Student: The target is the DNA polymerase beta domain protein region from Runella: MSHRAIPSELKSLLADLKKGLLELYGERLHQVILFGSYARGEQREESDVDVLVVLNDDSVRGMSEINTLVNLSDALYWKYNKTVSAKAASLSRFNLKLPLYQNVREDGIPV

The starting binder is an antibody Fv, numbered sequentially along each chain: VH: QVQLVQSGAEVKKPGSSVKVSCKASGYNFTFSYISWVRQAPGQGLEYLGIIVVILDFDNYNEKFKGRVTITADKSTSTAYMELSSLRSEDTAVYYCARFGTGDSGSPEPRAVWGQGTMVTVSS VL: DVVMTQSPLSLPVTLGQPASISCRSSQSLVDSNGNKFLYWFQQRPGQSPRRLIYKGSNRDSGVPDRFSGSGSGTDFTLKISRVEAEDVGVYYCMQRIQLPPTFGQGTKLEIK

The predicted pose of the binder on its target:
Amino acid sequence: MSHRAIPSELKSLLADLKKGLLELYGERLHQVILFGSYARGEQREESDVDVLVVLNDDSVRGMSEINTLVNLSDALYWKYNKTVSAKAASLSRFNLKLPLYQNVREDGIPV
Amino acid sequence: QVQLVQSGAEVKKPGSSVKVSCKASGYNFTFSYISWVRQAPGQGLEYLGIIVVILDFDNYNEKFKGRVTITADKSTSTAYMELSSLRSEDTAVYYCARFGTGDSGSPEPRAVWGQGTMVTVSS
Amino acid sequence: DVVMTQSPLSLPVTLGQPASISCRSSQSLVDSNGNKFLYWFQQRPGQSPRRLIYKGSNRDSGVPDRFSGSGSGTDFTLKISRVEAEDVGVYYCMQRIQLPPTFGQGTKLEIK
């Protein structure tokens, strides 16, 4: 994980995101990780806010869970005028040696 | 399936207020975002405002700021739009709607509009 | 606010012929990922609006394939390849790249 601080312009957005995720998932929520350009400090004003949602589930398959993540991203867009790209992964899938998850583990900032 | 069902038509006098309800079903209301749009007879669509339930966030078209209040009641899965100090030019059909983003990763089934509520303001 | 300008405002079309509706915005509707925040709605006489096209070019479920959206930046187009009687109504473009969302003035399509 990166030691970078959460960008100040995202603090309210990420707090609202985490509140929504906690309300949706409760104890299923393992970790929320900011990654991508904002986590690396390479963002532009119109950059996406990339977020990985790690769940304690053995696998992430429900269509309602996918639907809810995009609904939450839409809700945040209406308030903050920023595009949030939220992706869900099970903890076991997050631990795989896939390039995306390796980059998140290296550069990501815990939310 | 996702539905938005609105309250019935209203006839109001100038200077009064109207409160239109919009009951949502077919999805988790906590994650609702419901917009209000009006259409005067023979005219185009005009945005009034939005409520984003999970964020406790409401936002209004500047034209209507001070006259429009949008609220939500989670226990009944219902959004409300109240327009005060009514004038004859406020005669319109009022819609609640979800515009949706609808992209390939969207969980949102589609954009959904209520059936509309005719509000007639006359002396 | 982003100003949305439609043309034409009135569009008489012979049944079975193509129709084309233009929508121009006062600023780009494309985000840094290339997402196009332009939407098309159809309102048939006496009905609520319904969405036809989302994100510039994607048809909603149940929308006939004779409807297509195209464009980028500030210029977008809705096309109907062969107009049918049920296509009569008013068509609106809408942006949501920034708050508040704004609509074009509407294009009334009539069979003539």

Where do they meet?

Tutor: The structures and binding changes here are computed predictions, not observations. The site is mostly helical. Target Trp78 lies among heavy-chain Tyr33, Ile50, Val52 and Phe99 and light-chain Arg96, Leu99 and Pro101. The heavy chain also covers target Asp16, Gly20, Glu23, Leu24 and Lys79, and hydrogen-bonds to Asn71 and Asp74. The light chain reaches target Tyr77 and a loop bearing Glu46 and Asp48.

Student: What does heavy-chain p.Pro107Val do in CDR-H3?

Tutor: Predicted affinity is about the same, so proline stays. It only grazes target Asn67, and valine brushes Ile66, Asn67 and Val70, apparently too lightly to matter.

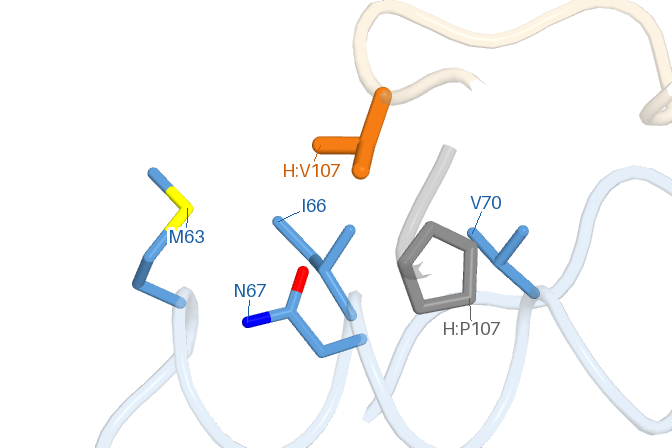
Heavy-chain p.Pro107Val, with the old binder laid onto the new pose, shows the old side chain in gray, the new in orange, and target Met63, Ile66, Asn67 and Val70 in blue. The close-ups each come from a single predicted structure, whose polar contacts are dashed; the text counts only contacts that most of the models share.

Student: And heavy-chain p.Thr30Tyr, in CDR-H1?

Tutor: That variant is expected to be a weaker binder. Threonine rests against target Glu23, whereas tyrosine hardly meets it. The large ring probably cannot settle where the short side chain does, and Thr30 is kept.

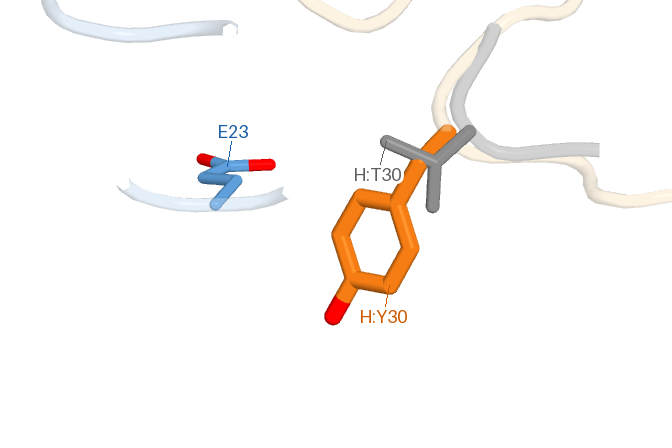
Heavy-chain p.Thr30Tyr is shown beside target Glu23.

Student: How does light-chain p.Leu99Val fare in CDR-L3?

Tutor: It leaves predicted affinity essentially unchanged. Leucine lies against target Trp78. Valine keeps that contact, adds Tyr77 and Asn81, and makes a backbone hydrogen bond to Asn81. The additions bring no evident benefit, so leucine remains, though either aliphatic residue seems to suit the tryptophan.

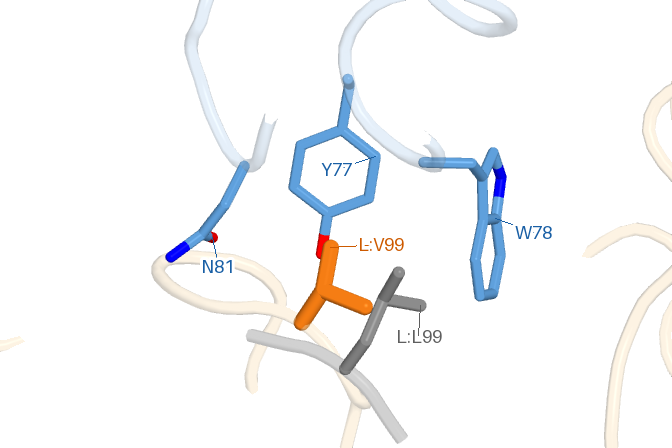
Light-chain p.Leu99Val appears with target Tyr77, Trp78 and Asn81.

Student: What about heavy-chain p.Glu108Leu, in CDR-H3?

Tutor: Predicted affinity is lower, and the replacement is dropped. Glutamate only skims target Asn67 and Asn71, and the leucine variant cannot be placed reliably. A polar residue may suit those neighbours better, but such faint contacts don't explain the loss.

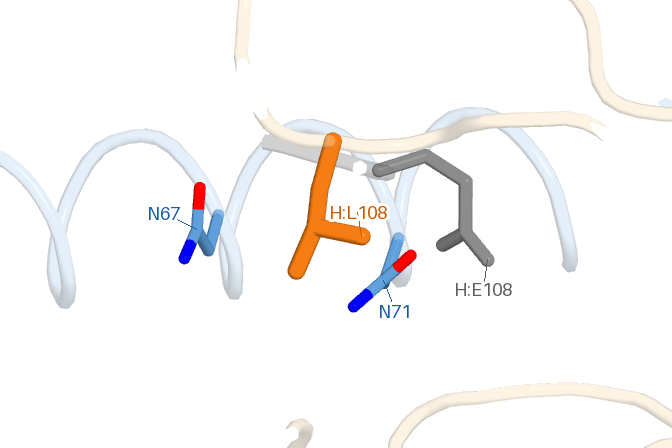
Heavy-chain p.Glu108Leu is drawn with target Asn67 and Asn71.

Student: What happens with heavy-chain p.Phe57Leu, in CDR-H2?

Tutor: This is expected to be a much weaker binder. Phenylalanine leans on target Lys79, while leucine leaves the binding arrangement uncertain. A flat ring can cover the hydrocarbon stretch of a lysine, which the smaller, branched leucine may do poorly. Phe57 stays.

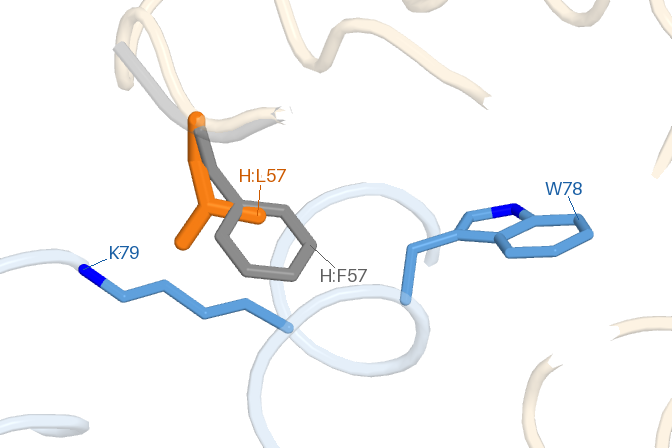
Heavy-chain p.Phe57Leu is laid onto the earlier design's pose, beside target Trp78 and Lys79.

Student: And heavy-chain p.Ile54Phe, in the same loop?

Tutor: Predicted affinity hardly moves. Isoleucine sits against target Gly20, and phenylalanine touches both Gly20 and Leu72. Glycine leaves an open patch on a helix, which either hydrophobic side chain can presumably cover. The working design keeps isoleucine.

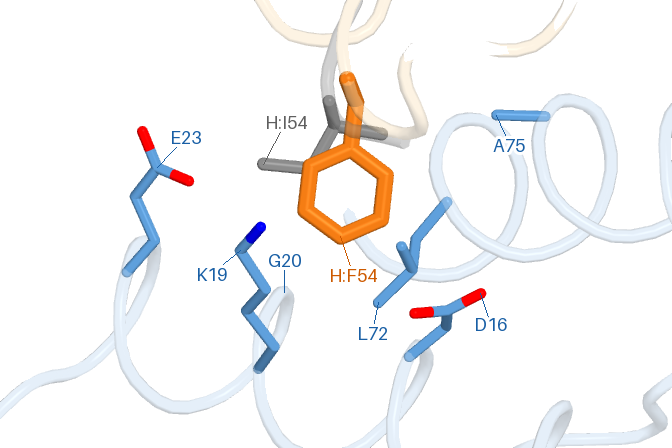
Heavy-chain p.Ile54Phe is shown among target Asp16, Lys19, Gly20, Glu23, Leu72 and Ala75.

Student: What does heavy-chain p.Leu55Phe do next door?

Tutor: Predicted affinity is higher, and this becomes the working design. Phenylalanine meets the same target residues as leucine: Asp16, Ala75, Leu76 and Lys79. Heavy-chain Ile54 also gains a backbone hydrogen bond to target Lys19. The ring probably fills this largely nonpolar space more completely and may help seat the loop.

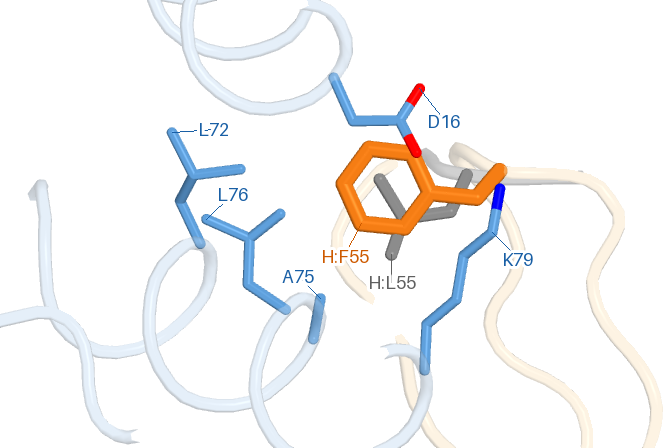
Heavy-chain p.Leu55Phe appears with target Asp16, Leu72, Ala75, Leu76 and Lys79.

Student: How does heavy-chain p.Arg110Tyr, in CDR-H3, compare with that design?

Tutor: It is expected to be a weaker binder, so arginine is retained. In the working design, arginine hydrogen-bonds to target Asn71 and forms a salt bridge with Asp74, whereas tyrosine finds no lasting partner. The pose shifts, separating heavy-chain Thr30 from target Glu23 and heavy-chain Val52 from target Ala75. New contacts, including a salt bridge from light-chain Arg96 to target Asp74, apparently fail to compensate.

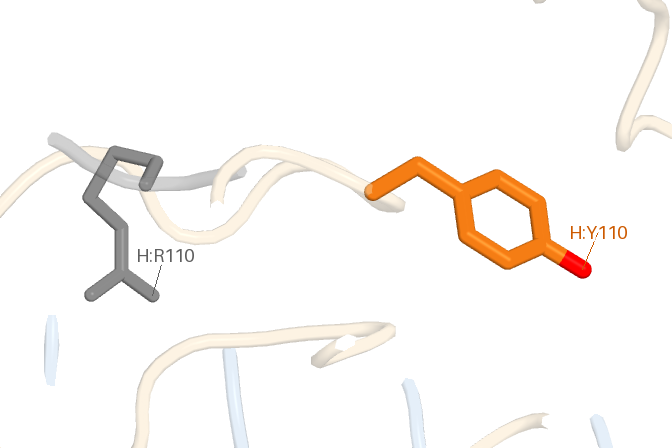
Heavy-chain p.Arg110Tyr is shown with the old binder laid onto the new pose and no target residue close enough to draw.

Student: What about heavy-chain p.Ile54Thr?

Tutor: Predicted affinity is far lower, and isoleucine stays. It makes a backbone hydrogen bond to target Lys19, but the threonine variant has no trustworthy placement to compare. Since isoleucine and phenylalanine perform alike, the likely requirement is hydrophobic bulk, which the small, polar threonine lacks.

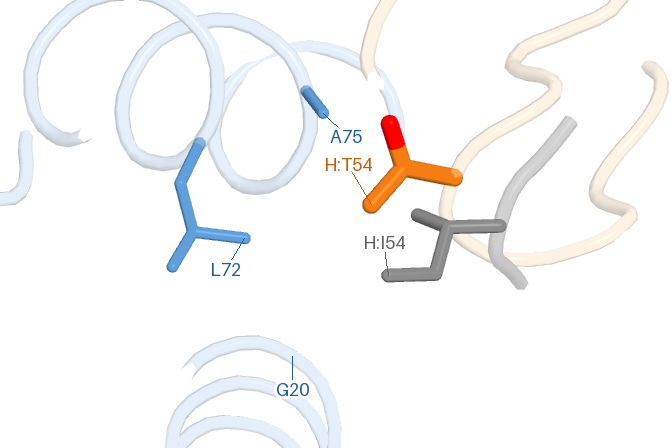
Heavy-chain p.Ile54Thr is drawn near target Gly20, Leu72 and Ala75.

Student: And light-chain p.Pro101Phe, in CDR-L3?

Tutor: A weaker binder is expected, so proline is kept. Both residues contact target Trp78, but with phenylalanine the antibody repositions. Heavy-chain Phe31 gains contacts with target Thr68 and Asn71, while heavy-chain Tyr33 loses its hydrogen bond and packing with target Asp74. Extra bulk beside the tryptophan may push the interface out of register.

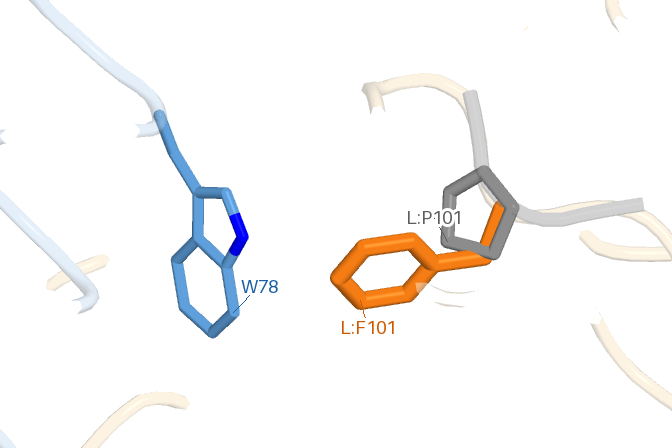
Light-chain p.Pro101Phe appears beside target Trp78, with the old binder laid onto the new pose.

Student: What comes of heavy-chain p.Gly100Pro, in CDR-H3?

Tutor: The variant is expected to be a stronger binder and becomes the working design. Glycine and proline both merely graze target Asp74. Elsewhere, heavy-chain Phe31 gains contact with target Thr68 and heavy-chain Tyr33 with target Asn71, although heavy-chain Arg110 loses its salt bridge to target Asp74. Proline restricts the backbone, so it may hold the loop in a favorable shape.

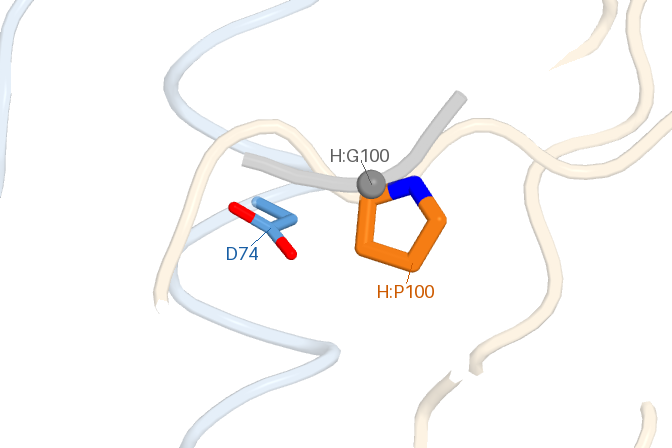
Heavy-chain p.Gly100Pro is shown next to target Asp74.

Student: How about light-chain p.Phe37Tyr, in CDR-L1?

Tutor: There is no appreciable change in predicted affinity. Either ring lies against target Tyr77, and light-chain Arg96 gains a hydrogen bond to that residue's backbone. The added hydroxyl seems dispensable, and phenylalanine stays.

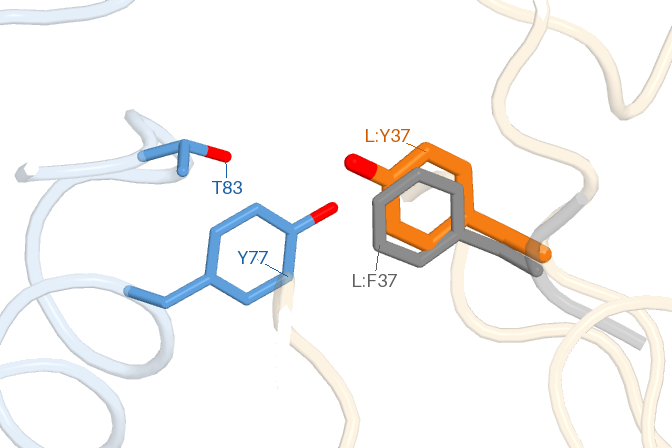
Light-chain p.Phe37Tyr is drawn with target Tyr77 and Thr83.

Student: What does heavy-chain p.Phe55Trp do?

Tutor: It makes predicted affinity much lower, so Phe55 remains. Tryptophan keeps the contacts with target Asp16, Leu72, Ala75, Leu76 and Lys79, and adds a hydrogen bond to the Asp16 backbone. However, heavy-chain Phe31 loses target Leu72, and heavy-chain Ile54 loses its backbone bond to target Lys19. This suggests a size optimum: leucine underfills the space, phenylalanine fits, and tryptophan displaces its neighbours.

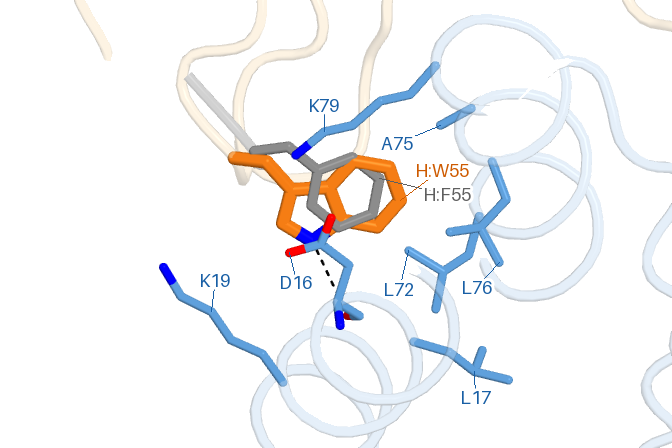
Heavy-chain p.Phe55Trp appears among target Asp16, Lys19, Leu72, Ala75, Leu76 and Lys79.

Student: And heavy-chain p.Arg98Asp, at the base of CDR-H3?

Tutor: That is expected to be a far weaker binder and is set aside. Arginine hydrogen-bonds to target Asn71, while aspartate makes no persistent contact. Heavy-chain Phe31 and Tyr33 also lose their packing against target Thr68 and Asn71, respectively. Aspartate is probably too short, and its negative charge may be unwelcome near target Asp74.

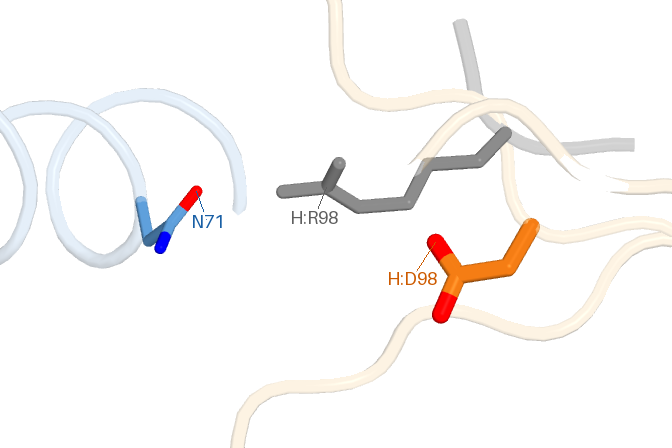
Heavy-chain p.Arg98Asp is shown with target Asn71.

Student: How does heavy-chain p.Ser35Thr fare in CDR-H1?

Tutor: Predicted affinity stays level, and serine is kept. Both small hydroxyl residues only brush target Trp78. Heavy-chain Phe99 gains a backbone hydrogen bond to that tryptophan and light-chain Asp31 meets target Glu46, without a clear effect on the outcome.

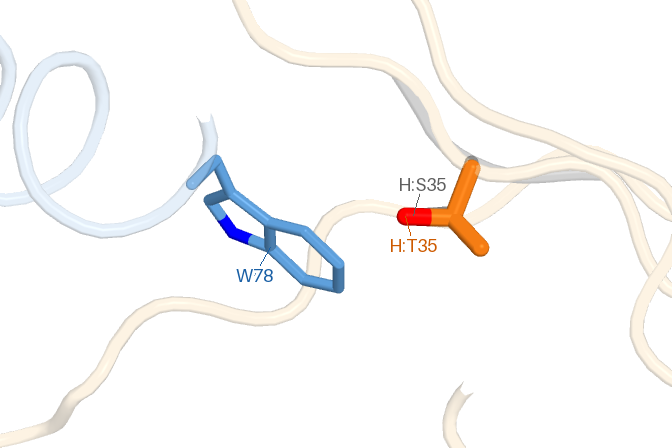
Heavy-chain p.Ser35Thr is drawn beside target Trp78.

Student: What about light-chain p.Ser32Glu, in CDR-L1?

Tutor: It is expected to bind about as well, so serine stays. Glutamate preserves serine's backbone hydrogen bond to target Glu46, lies against Arg44 and Glu46, and hydrogen-bonds to Ser47. But it brings negative charge close to Glu46, and heavy-chain Thr101 loses its hydrogen bond to target Asp74. Gains and costs plausibly cancel.

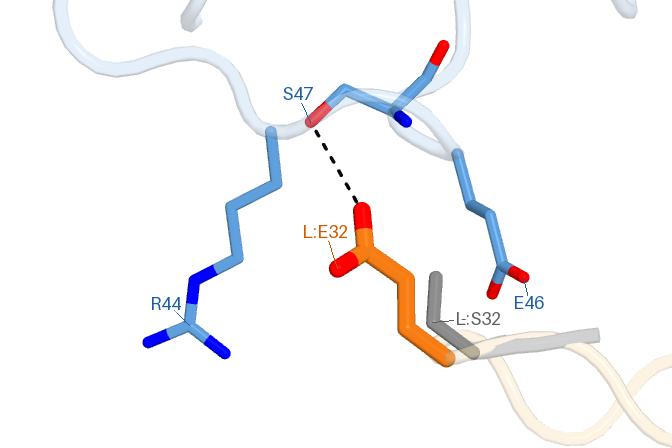
Light-chain p.Ser32Glu appears with target Arg44, Glu46 and Ser47.

Student: And light-chain p.Arg96Thr, in CDR-L3?

Tutor: Predicted affinity is higher, and the replacement joins the working design. Threonine keeps the backbone hydrogen bond to target Tyr77 but gives up arginine's packing against Tyr77 and Trp78. Backbone hydrogen bonds appear from heavy-chain Phe99 to target Trp78 and from light-chain Leu99 to target Asn81, and light-chain Asp31 meets target Glu46. A smaller residue may let the loops settle closer. Similar contacts arise in neutral variants, though, so they don't fully explain the gain.

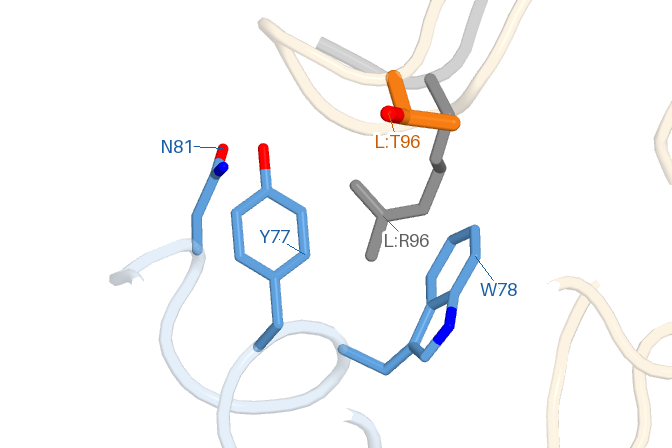
Light-chain p.Arg96Thr is shown with target Tyr77, Trp78 and Asn81.

Student: Which design ranks highest overall?

Tutor: The one combining heavy-chain p.Leu55Phe/p.Gly100Pro with light-chain p.Arg96Thr. It is expected to be a much stronger binder than the start, and its interface is modelled with confidence. Its sequence is: VH: QVQLVQSGAEVKKPGSSVKVSCKASGYNFTFSYISWVRQAPGQGLEYLGIIVVIFDFDNYNEKFKGRVTITADKSTSTAYMELSSLRSEDTAVYYCARFPTGDSGSPEPRAVWGQGTMVTVSS VL: DVVMTQSPLSLPVTLGQPASISCRSSQSLVDSNGNKFLYWFQQRPGQSPRRLIYKGSNRDSGVPDRFSGSGSGTDFTLKISRVEAEDVGVYYCMQTIQLPPTFGQGTKLEIK

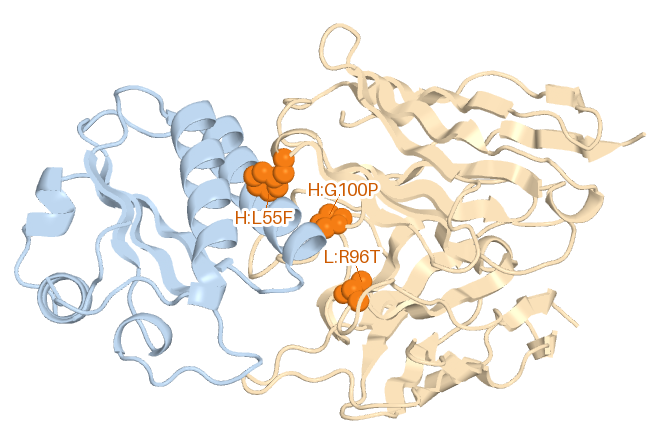
The whole final complex shows the target in pale blue and the binder in pale orange, with heavy-chain Phe55 and Pro100 and light-chain Thr96 as orange spheres.

Student: So what does this target want from a binder?

Tutor: The predictions favor well-fitted hydrophobic side chains in heavy-chain CDR-H2: isoleucine or phenylalanine at 54, phenylalanine at 55 against target Leu72, Ala75 and Leu76, and phenylalanine at 57 over target Lys79. They favor enclosing target Trp78 with heavy-chain Tyr33, Ile50 and Phe99, light-chain Pro101, and leucine or valine at light-chain 99. Beside target Tyr77, they accept either phenylalanine or tyrosine at light-chain 37 and prefer compact threonine to arginine at light-chain 96.

The main polar anchors are heavy-chain Arg98 for target Asn71, and heavy-chain Tyr33 and Thr101 for target Asp74, with proline preferred to glycine at heavy-chain 100.

The predictions disfavor oversized rings, namely tyrosine at heavy-chain 30, tryptophan at heavy-chain 55 and phenylalanine at light-chain 101. They also argue against threonine at heavy-chain 54, leucine at 57, aspartate at 98, and trading the charged heavy-chain Glu108 and Arg110 for leucine and tyrosine. Extra contacts alone, as at the target's Glu46 loop, need not raise predicted affinity.